A phenylalanine, paired with a leucine in a loop and flanked by aspartates, marks this binding site on a DUF2750 domain-containing protein from Bacillales.

The target sequence, which may be one domain of the protein: MLQIRGEIQMNLEIDSQRRYQQFLSRTIQTNEVWGLVNKDGWCVCPSNDFLDTDVMLFWSDRAYANQCAIEEWSNYTPQEIPLTEFIDQWLTGMNEDGLMVGLNWNVQLIGLELEPLKVKADFELKL

The starting minibinder, 65 residues long: SPEETENLSSIVQQVIIVLVLVDDPELFLKLAYEIVREEAKDDAVAEHARKVVERYARQKFPGFQ

This is the structural model for those sequences.
């Protein structure tokens, strides 16, 4: 029982790390970042880790973003942002607004919660 | 605060891990609320955790209220 719970937790952590690395590599290849947007704004959800904090969500591919456009986001549509704009303007703005960023989260909205300036630094190391 | 962050994160992880095999949406949410009630150290954590577990339940069980 405890060993099974530990294995489930480890698999979730490995999957979350894999999804983040995939986001970095895919967006560098395509120069595309995808969010979900409707008439009221971009997809934001409550943080899994931090009180009074919201997480802004983005994906490396249109299809990944579209898979998450269900339930409360069913009226949202995928929208592209150029990678250079994401790095230079979006991550900086999210940091100023006190938002965390979630990248390539799965359809259950599980994934890493990342500080925007850490993500910016990770891109700068790869570019 | 660090204590509230740890408390919230622990609650969310418990819901995801402990309830992984629960396949009935109403039972899932009932058990998730019980975890929140039993584990949250203050009302702010409890309120935030309820929002997160409700979101998680909706995504896990599409079509569920």
């Amino acid at each position: 029982m405890l060993q099974i719970r530990g294995e489930i937790q480890m698999n979730l952590e490995i999957d979350s790390q894999r999804r983040y690395q995939q986001f970095l590599s895919r967006t560098i290849q395509t120069n595309e970042v995808w969010g979900l947007v409707n008439k009221d704004g971009w997809c934001v959800c409550p943080s899994n880790d931090f009180l009074d904090t919201d997480v802004m969500l983005f994906w490396s591919d249109r299809a990944y973003a579209n898979q998450c456009a269900i339930e409360e986001w069913s009226n949202y549509t995928p929208q592209e942002i150029p990678l250079t704009e994401f790095i230079d303007q979006w991550l900086t703005g999210m940091n100023e607004d006190g938002l965390m960023v979630g990248l390539n989260w799965n359809v259950q909205l599980i994934g890493l919660e990342l500080e925007p300036l850490k993500v910016k630094a990770d891109f700068e190391l790869k570019l | 605060s660090p204590e509230e962050t740890e408390n919230l994160s622990s609650i969310v992880q418990q819901v995801i891990i402990v309830l992984v095999l629960v396949d009935d949406p109403e039972l899932f949410l009932k058990l998730a609320y019980e975890i929140v009630r039993e584990e949250a150290k203050d009302d702010a954590v409890a309120e935030h955790a309820r929002k997160v577990v409700e979101r998680y339940a909706r995504q896990k069980f599409p079509g569920f209220q």

Binder helices 1 and 3 both meet the target loop carrying that pair, Phe50 and Leu51. Helix 1 also reaches the target's N-terminal helix, and helix 3 its loops around Glu72 and Leu109. All structures here are computed, and every effect on binding reflects a prediction model's judgment of the interface, with nothing measured. Each variant is compared with the template, the best design so far.

Problem: What does H48D, in binder helix 3, do to the design?

Solution: The variant ranks far worse. In the template, His48 hydrogen-bonds to the backbone of target Ser47 and rests against Leu51. The model cannot place the variant reliably, so its contacts are unknown. Aspartate is shorter and negative, probably a poor match for an already acidic loop.

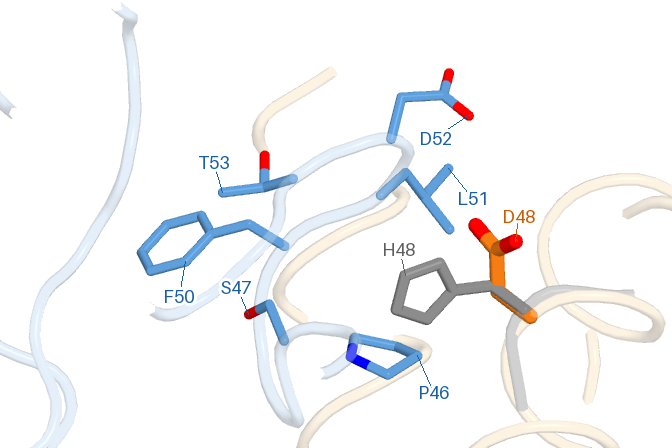
H48D is overlaid on the template's pose near target Ser47, Leu51 and Asp52, with the old side chain gray, the new one orange and target residues blue. These views use one predicted model apiece and draw its polar contacts as dashes; only those that persist from model to model count as bonds in the text.

Problem: How does V52E, one turn along the same helix, fare?

Solution: By the model, binding becomes far less likely. Binder Val52 lies against target Asn48, and no dependable arrangement emerges with glutamate. A longer, charged side chain may be hard to accommodate where a compact nonpolar one sits.

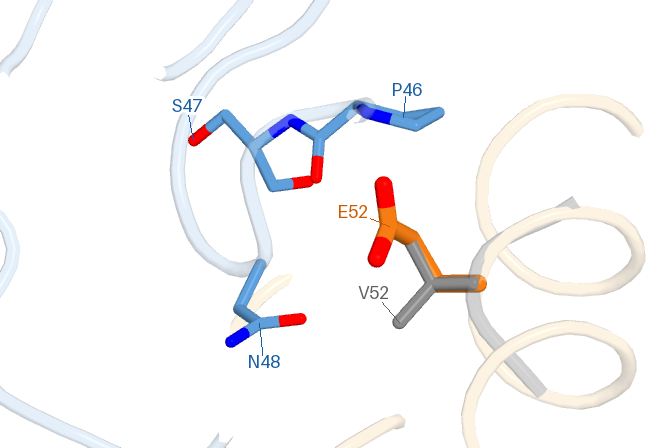
V52E is laid onto the template's pose beside target Pro46, Ser47 and Asn48.

Problem: What follows from T5L, early in binder helix 1?

Solution: It ranks worse. Binder Thr5 touches target Phe50, while the leucine variant's position is uncertain. Leucine often suits an aromatic neighbor, but here its extra bulk may outweigh that advantage.

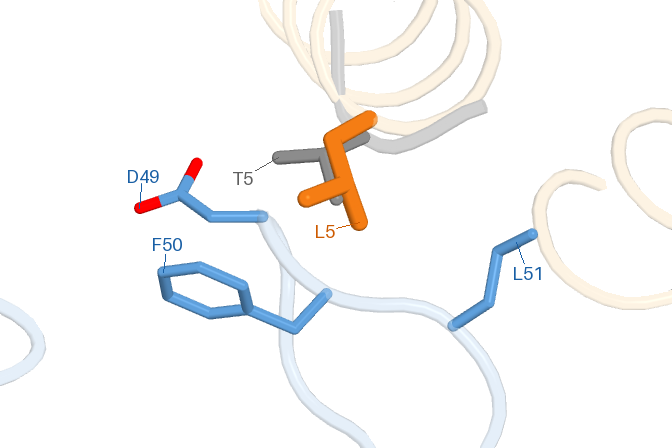
T5L is shown with target Asp49, Phe50 and Leu51.

Problem: What happens with Q59E, late in binder helix 3?

Solution: The design ranks far worse. Binder Gln59 contacts target Ile70, Gln108 and Leu109 and hydrogen-bonds to the Val107 backbone; the variant has no trustworthy placement. Glutamate keeps the shape but loses the amide's hydrogen-bond donor and brings negative charge near target Glu71 and Glu72. Either could explain the drop.

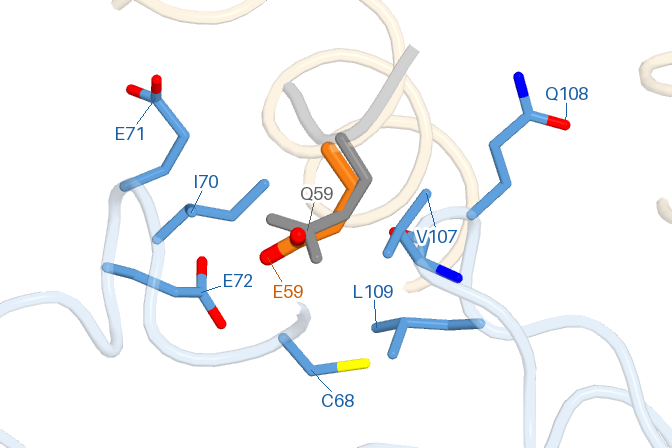
Q59E appears among target Ile70, Glu71, Val107 and Leu109.

Problem: How does the model treat R55N in binder helix 3?

Solution: It finds the variant far less likely to bind. Binder Arg55 lies against target Cys45, Trp73 and Leu109, with hydrogen bonds to Asn48 and the Pro46 backbone. With asparagine the complex is poorly defined, plausibly because so short a side chain cannot span these separate loops.

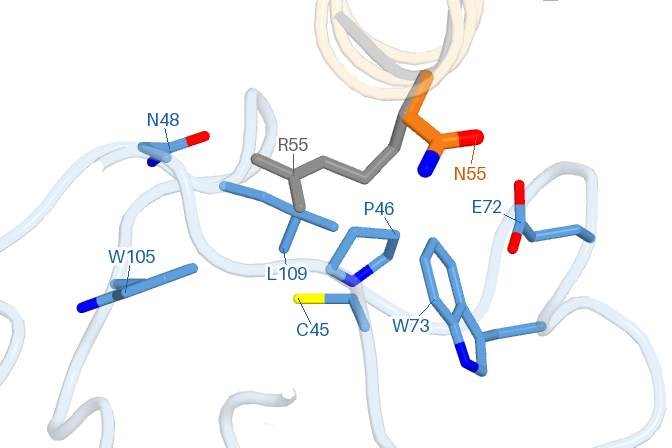
R55N is superimposed on the template's pose with target Cys45, Pro46, Asn48, Trp73 and Leu109.

Problem: Where does A44W, in binder helix 3, rank?

Solution: Worse than the template. Binder Ala44 only grazes target Leu51, and tryptophan yields no convincing fit. A light contact need not mean there is room for a large ring.

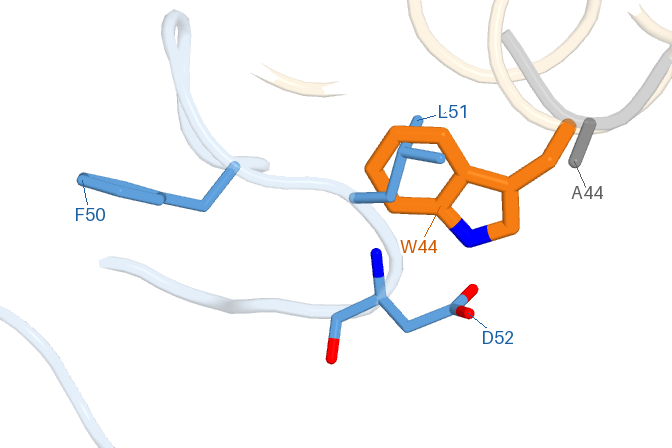
A44W is set on the template's pose beside target Phe50, Leu51 and Asp52.

Problem: What is the effect of L8V in binder helix 1?

Solution: This variant ranks far worse. Binder Leu8 nestles against target Asn48, Asp49 and Phe50, whereas the model is unsure where the variant sits. Valine is also nonpolar, but it is shorter and less suited to a helix, so reach or helix stability may suffer.

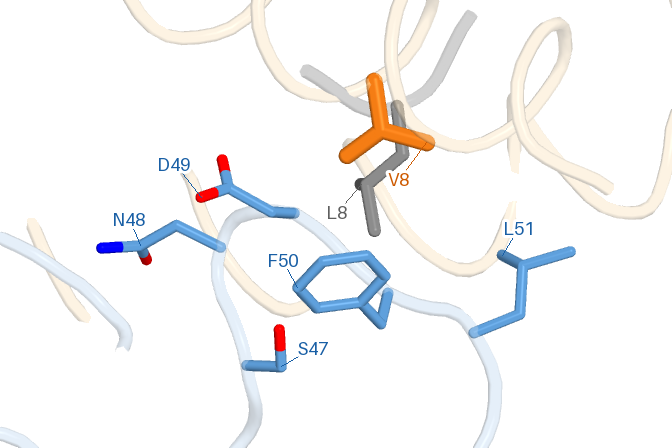
L8V is drawn with target Asn48, Asp49 and Phe50.

Problem: And V45F, in binder helix 3?

Solution: It is less likely to bind, by the model. Binder Val45 meets target Leu51, and phenylalanine leaves the docking uncertain. As at position 44, the space beside that leucine seems to suit a small side chain.

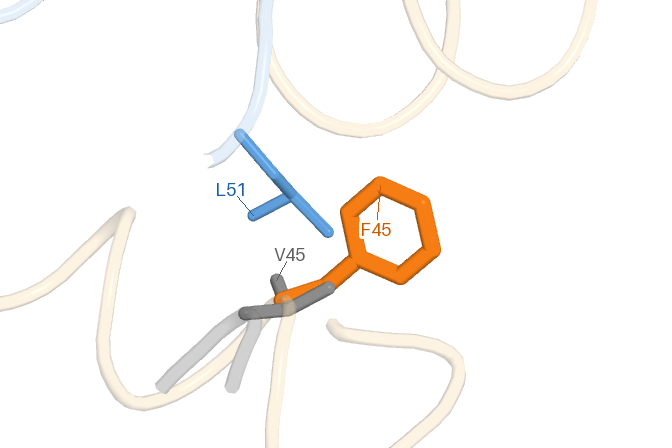
V45F is shown next to target Leu51.

Problem: What comes of D42S, in the binder loop before helix 3?

Solution: The variant ranks far better and becomes the template. Neither aspartate nor serine makes a lasting target contact here. Elsewhere, binder Val20 gains contact with target Ile8 and Leu12, and binder Leu21 with Ile8. Binder Val52, Tyr56 and Gln59 lose their packing against target Asn48, Ile110 and Gln108, respectively. The effect appears indirect: serine may alter the loop's shape, or removing a negative charge may ease the approach to an acidic target.

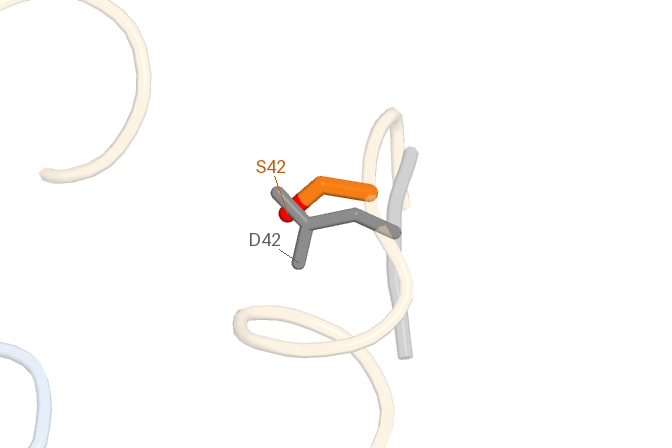
D42S is shown with no target residue close enough to draw.

Problem: With Ser42 in place, how does R55N fare?

Solution: Again it ranks far worse. In this template Arg55 still touches target Cys45 and Leu109 and hydrogen-bonds to Asn48 and the Pro46 backbone. The variant cannot be positioned with confidence, which supports the idea that length matters here.

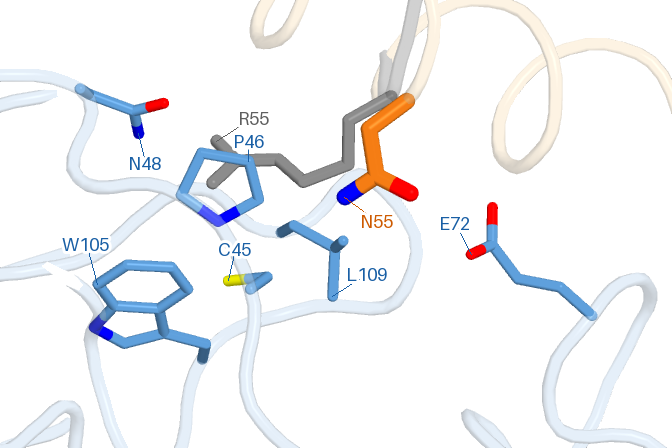
R55N appears with target Cys45, Pro46, Asn48 and Leu109.

Problem: What does L8A do in binder helix 1?

Solution: The model rates binding far less likely. Binder Leu8 still covers target Asn48, Asp49 and Phe50, and alanine gives no reliable complex. Because alanine favors helices, lost side-chain reach is the simpler explanation for both this result and L8V.

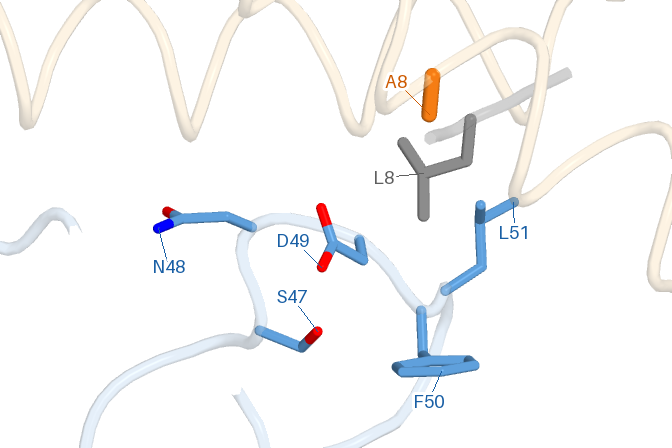
L8A is seen beside target Asn48, Asp49 and Phe50.

Problem: How does I17E, farther along binder helix 1, compare?

Solution: It ranks far worse. Binder Ile17 leans on target Arg5. Glutamate could in principle pair with that arginine, yet no credible docking results. The position probably needs nonpolar packing, which the carbon stem of arginine can offer.

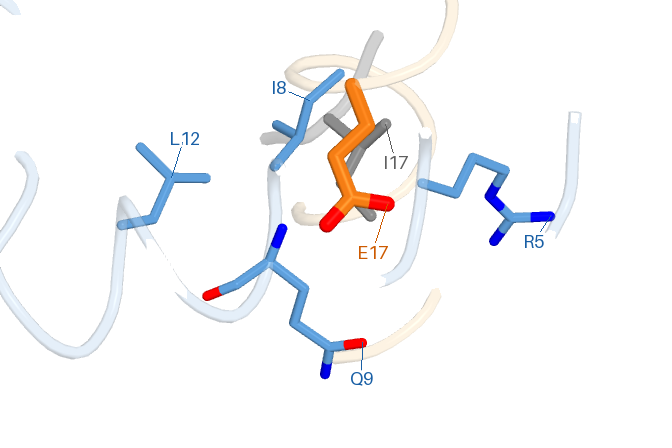
I17E is shown with target Arg5, Ile8, Gln9 and Leu12.

Problem: What about H48E in binder helix 3?

Solution: The variant is far less likely to bind, by the model. Binder His48 contacts target Pro46 and Leu51 and hydrogen-bonds to the Ser47 backbone; glutamate's contacts cannot be established. Both acidic replacements fare badly, suggesting that negative charge or loss of the ring matters more than length.

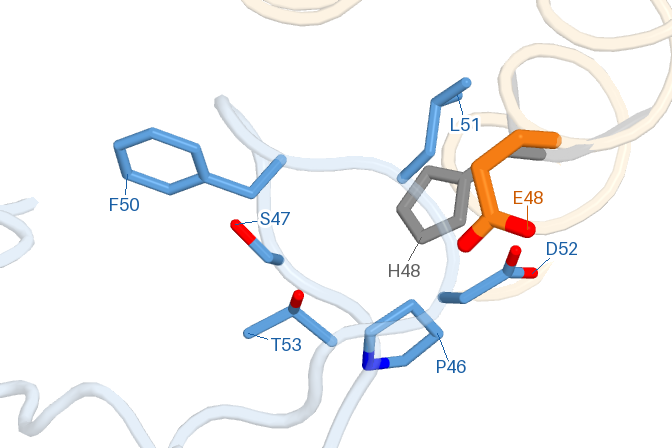
H48E is overlaid on the template's pose near target Pro46, Ser47 and Leu51.

Problem: What results from Q14R in binder helix 1?

Solution: The ranking is far worse. Neither side chain holds a steady target contact. Elsewhere, binder Val20 and Leu21 lose target Leu12 and Ile8, respectively, and binder Tyr56 loses a hydrogen bond to target Asn48. Binder Val52, Arg55 and Tyr56 gain packing against target Asn48, Trp73 and Ile110, in that order. This partly reverses the shift seen with D42S. Repulsion from nearby target Arg5 is possible, but the contacts do not settle the cause.

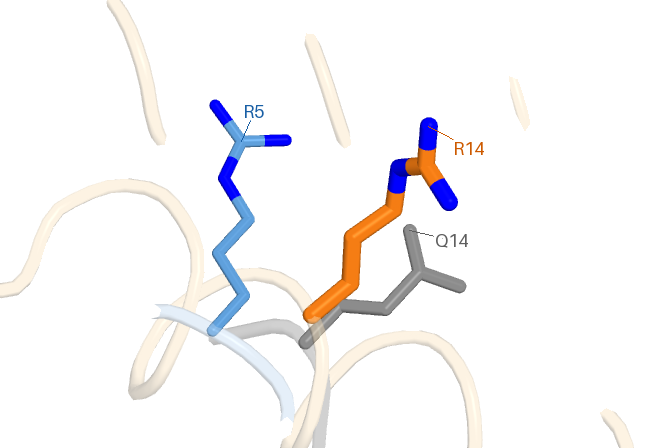
Q14R is drawn with target Arg5.

Problem: How does Q59H, in binder helix 3, turn out?

Solution: It ranks better, and joins D42S in the template. Binder Gln59 touches target Ile70 and Leu109. Histidine keeps those neighbors, adds Cys68 and Trp73, and hydrogen-bonds to the backbones of Cys68 and Val107. A ring that can both pack and donate hydrogen bonds seems to suit this pocket, consistent with glutamate's poor showing.

Other contacts shift too. Binder Val52 and Arg55 now rest against target Pro46, and binder Arg58 against target Glu72. Binder Arg55 gives up its hydrogen bonds to target Pro46 and Asn48, and binder Val20 leaves target Ile8.

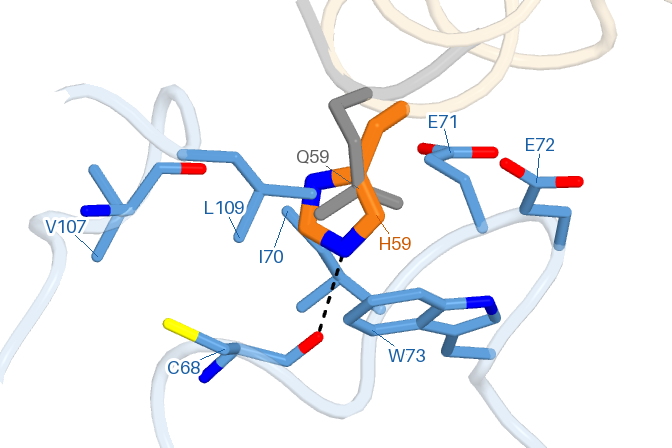
Q59H appears among target Cys68, Ile70, Trp73, Val107 and Leu109.

Problem: What does V12T, in binder helix 1, do to the ranking?

Solution: It stays about the same, and the template keeps valine. Both side chains touch target Asn48, and threonine adds a hydrogen bond to its backbone. Meanwhile binder Tyr56 loses its packing and backbone hydrogen bond with target Leu109, so gain and loss may cancel.

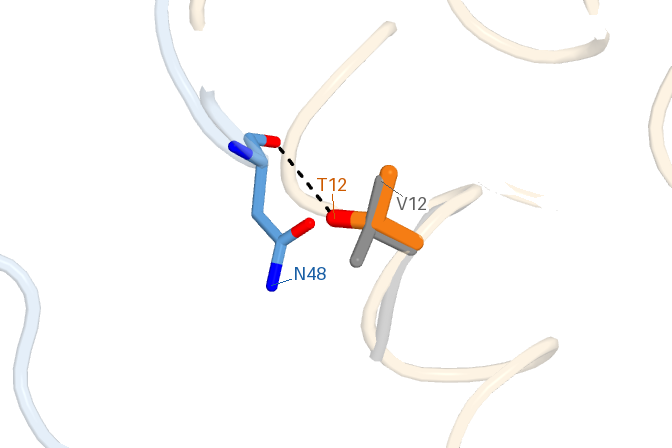
V12T is shown beside target Asn48.

Problem: How does E4T, near the start of binder helix 1, fare?

Solution: By the model it is about as likely to bind, and is not carried forward. Either side chain lies against target Leu51, suggesting that this contact needs no charge. Binder Thr5 gains target Asp49, while binder Val45 loses target Leu51 and binder Gln13 loses its hydrogen bond to target Gln9.

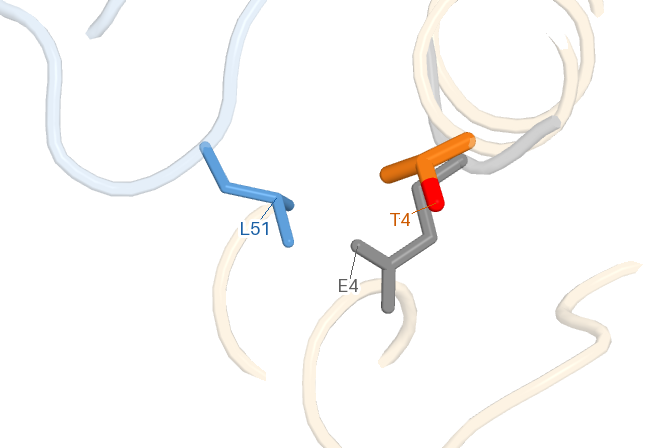
E4T is drawn next to target Leu51.

Problem: What happens with L21M, at the other end of that helix?

Solution: The variant ranks about level with the template, which stays unchanged. Leucine and methionine both contact target Ile8, and their similar size and nonpolar character probably let them do the same job.

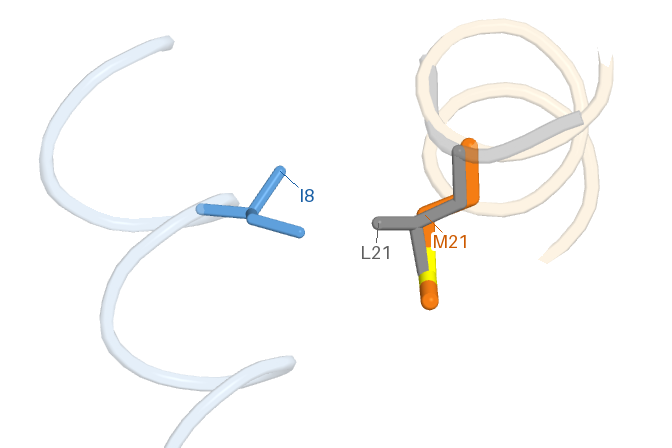
L21M appears with target Ile8.

Problem: What is the effect of F61R, in the binder loop after helix 3?

Solution: The ranking hardly moves, and the mutation is not kept. Binder Phe61 just brushes target Glu71, whereas arginine forms a salt bridge with it and packs against it and Ile70. Binder Leu19 also gains target Ile110, but binder Ser9 and Gln13 lose their hydrogen bonds to target Asp49 and Gln9. Those losses may offset the new charge pair.

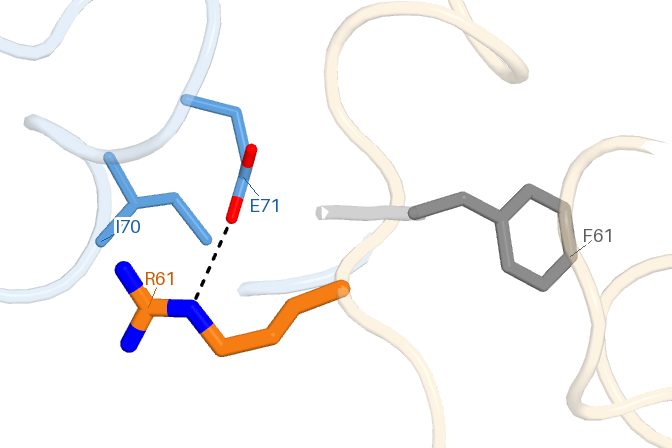
F61R is shown with target Ile70 and Glu71.

The best design overall carries D42S and Q59H. It ranks far better than the start, and its interface is predicted with confidence.

Its sequence: SPEETENLSSIVQQVIIVLVLVDDPELFLKLAYEIVREEAKSDAVAEHARKVVERYARHKFPGFQ

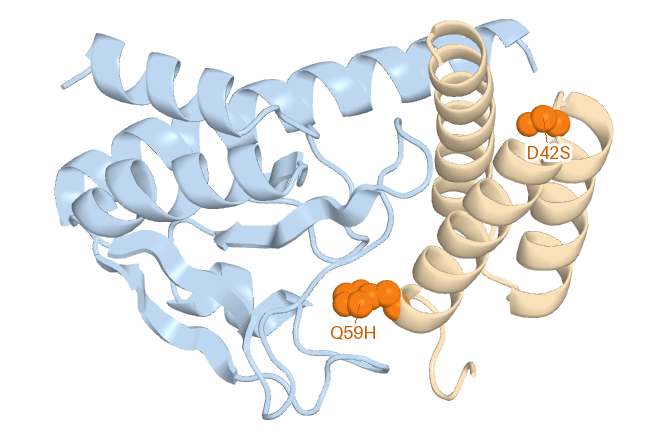
The final complex shows the target in pale blue and the binder in pale orange, with the side chains changed by D42S and Q59H as orange spheres.

Against this target, the predictions favor a binder that fits closely around the loop from Cys45 to Asp52. On the binder, that means leucine's reach at position 8, a histidine at 48 to hydrogen-bond with the loop's backbone, a compact nonpolar residue at 52, and a long arginine at 55 spanning to target Leu109. Histidine is preferred at binder position 59, where it combines packing with backbone hydrogen bonds. Nonpolar residues at binder positions 17, 20 and 21 cover the target's N-terminal helix, and serine is favored over aspartate at 42 despite making no steady contact.

The predictions disfavor acidic residues at binder positions 17, 48, 52 and 59, shorter side chains at 8 and 55, added bulk at 5, 44 and 45, and arginine at 14. Positions 4, 12, 21 and 61 tolerate the mutations tried, though an extra hydrogen bond or salt bridge there brings no clear predicted gain when other contacts are lost.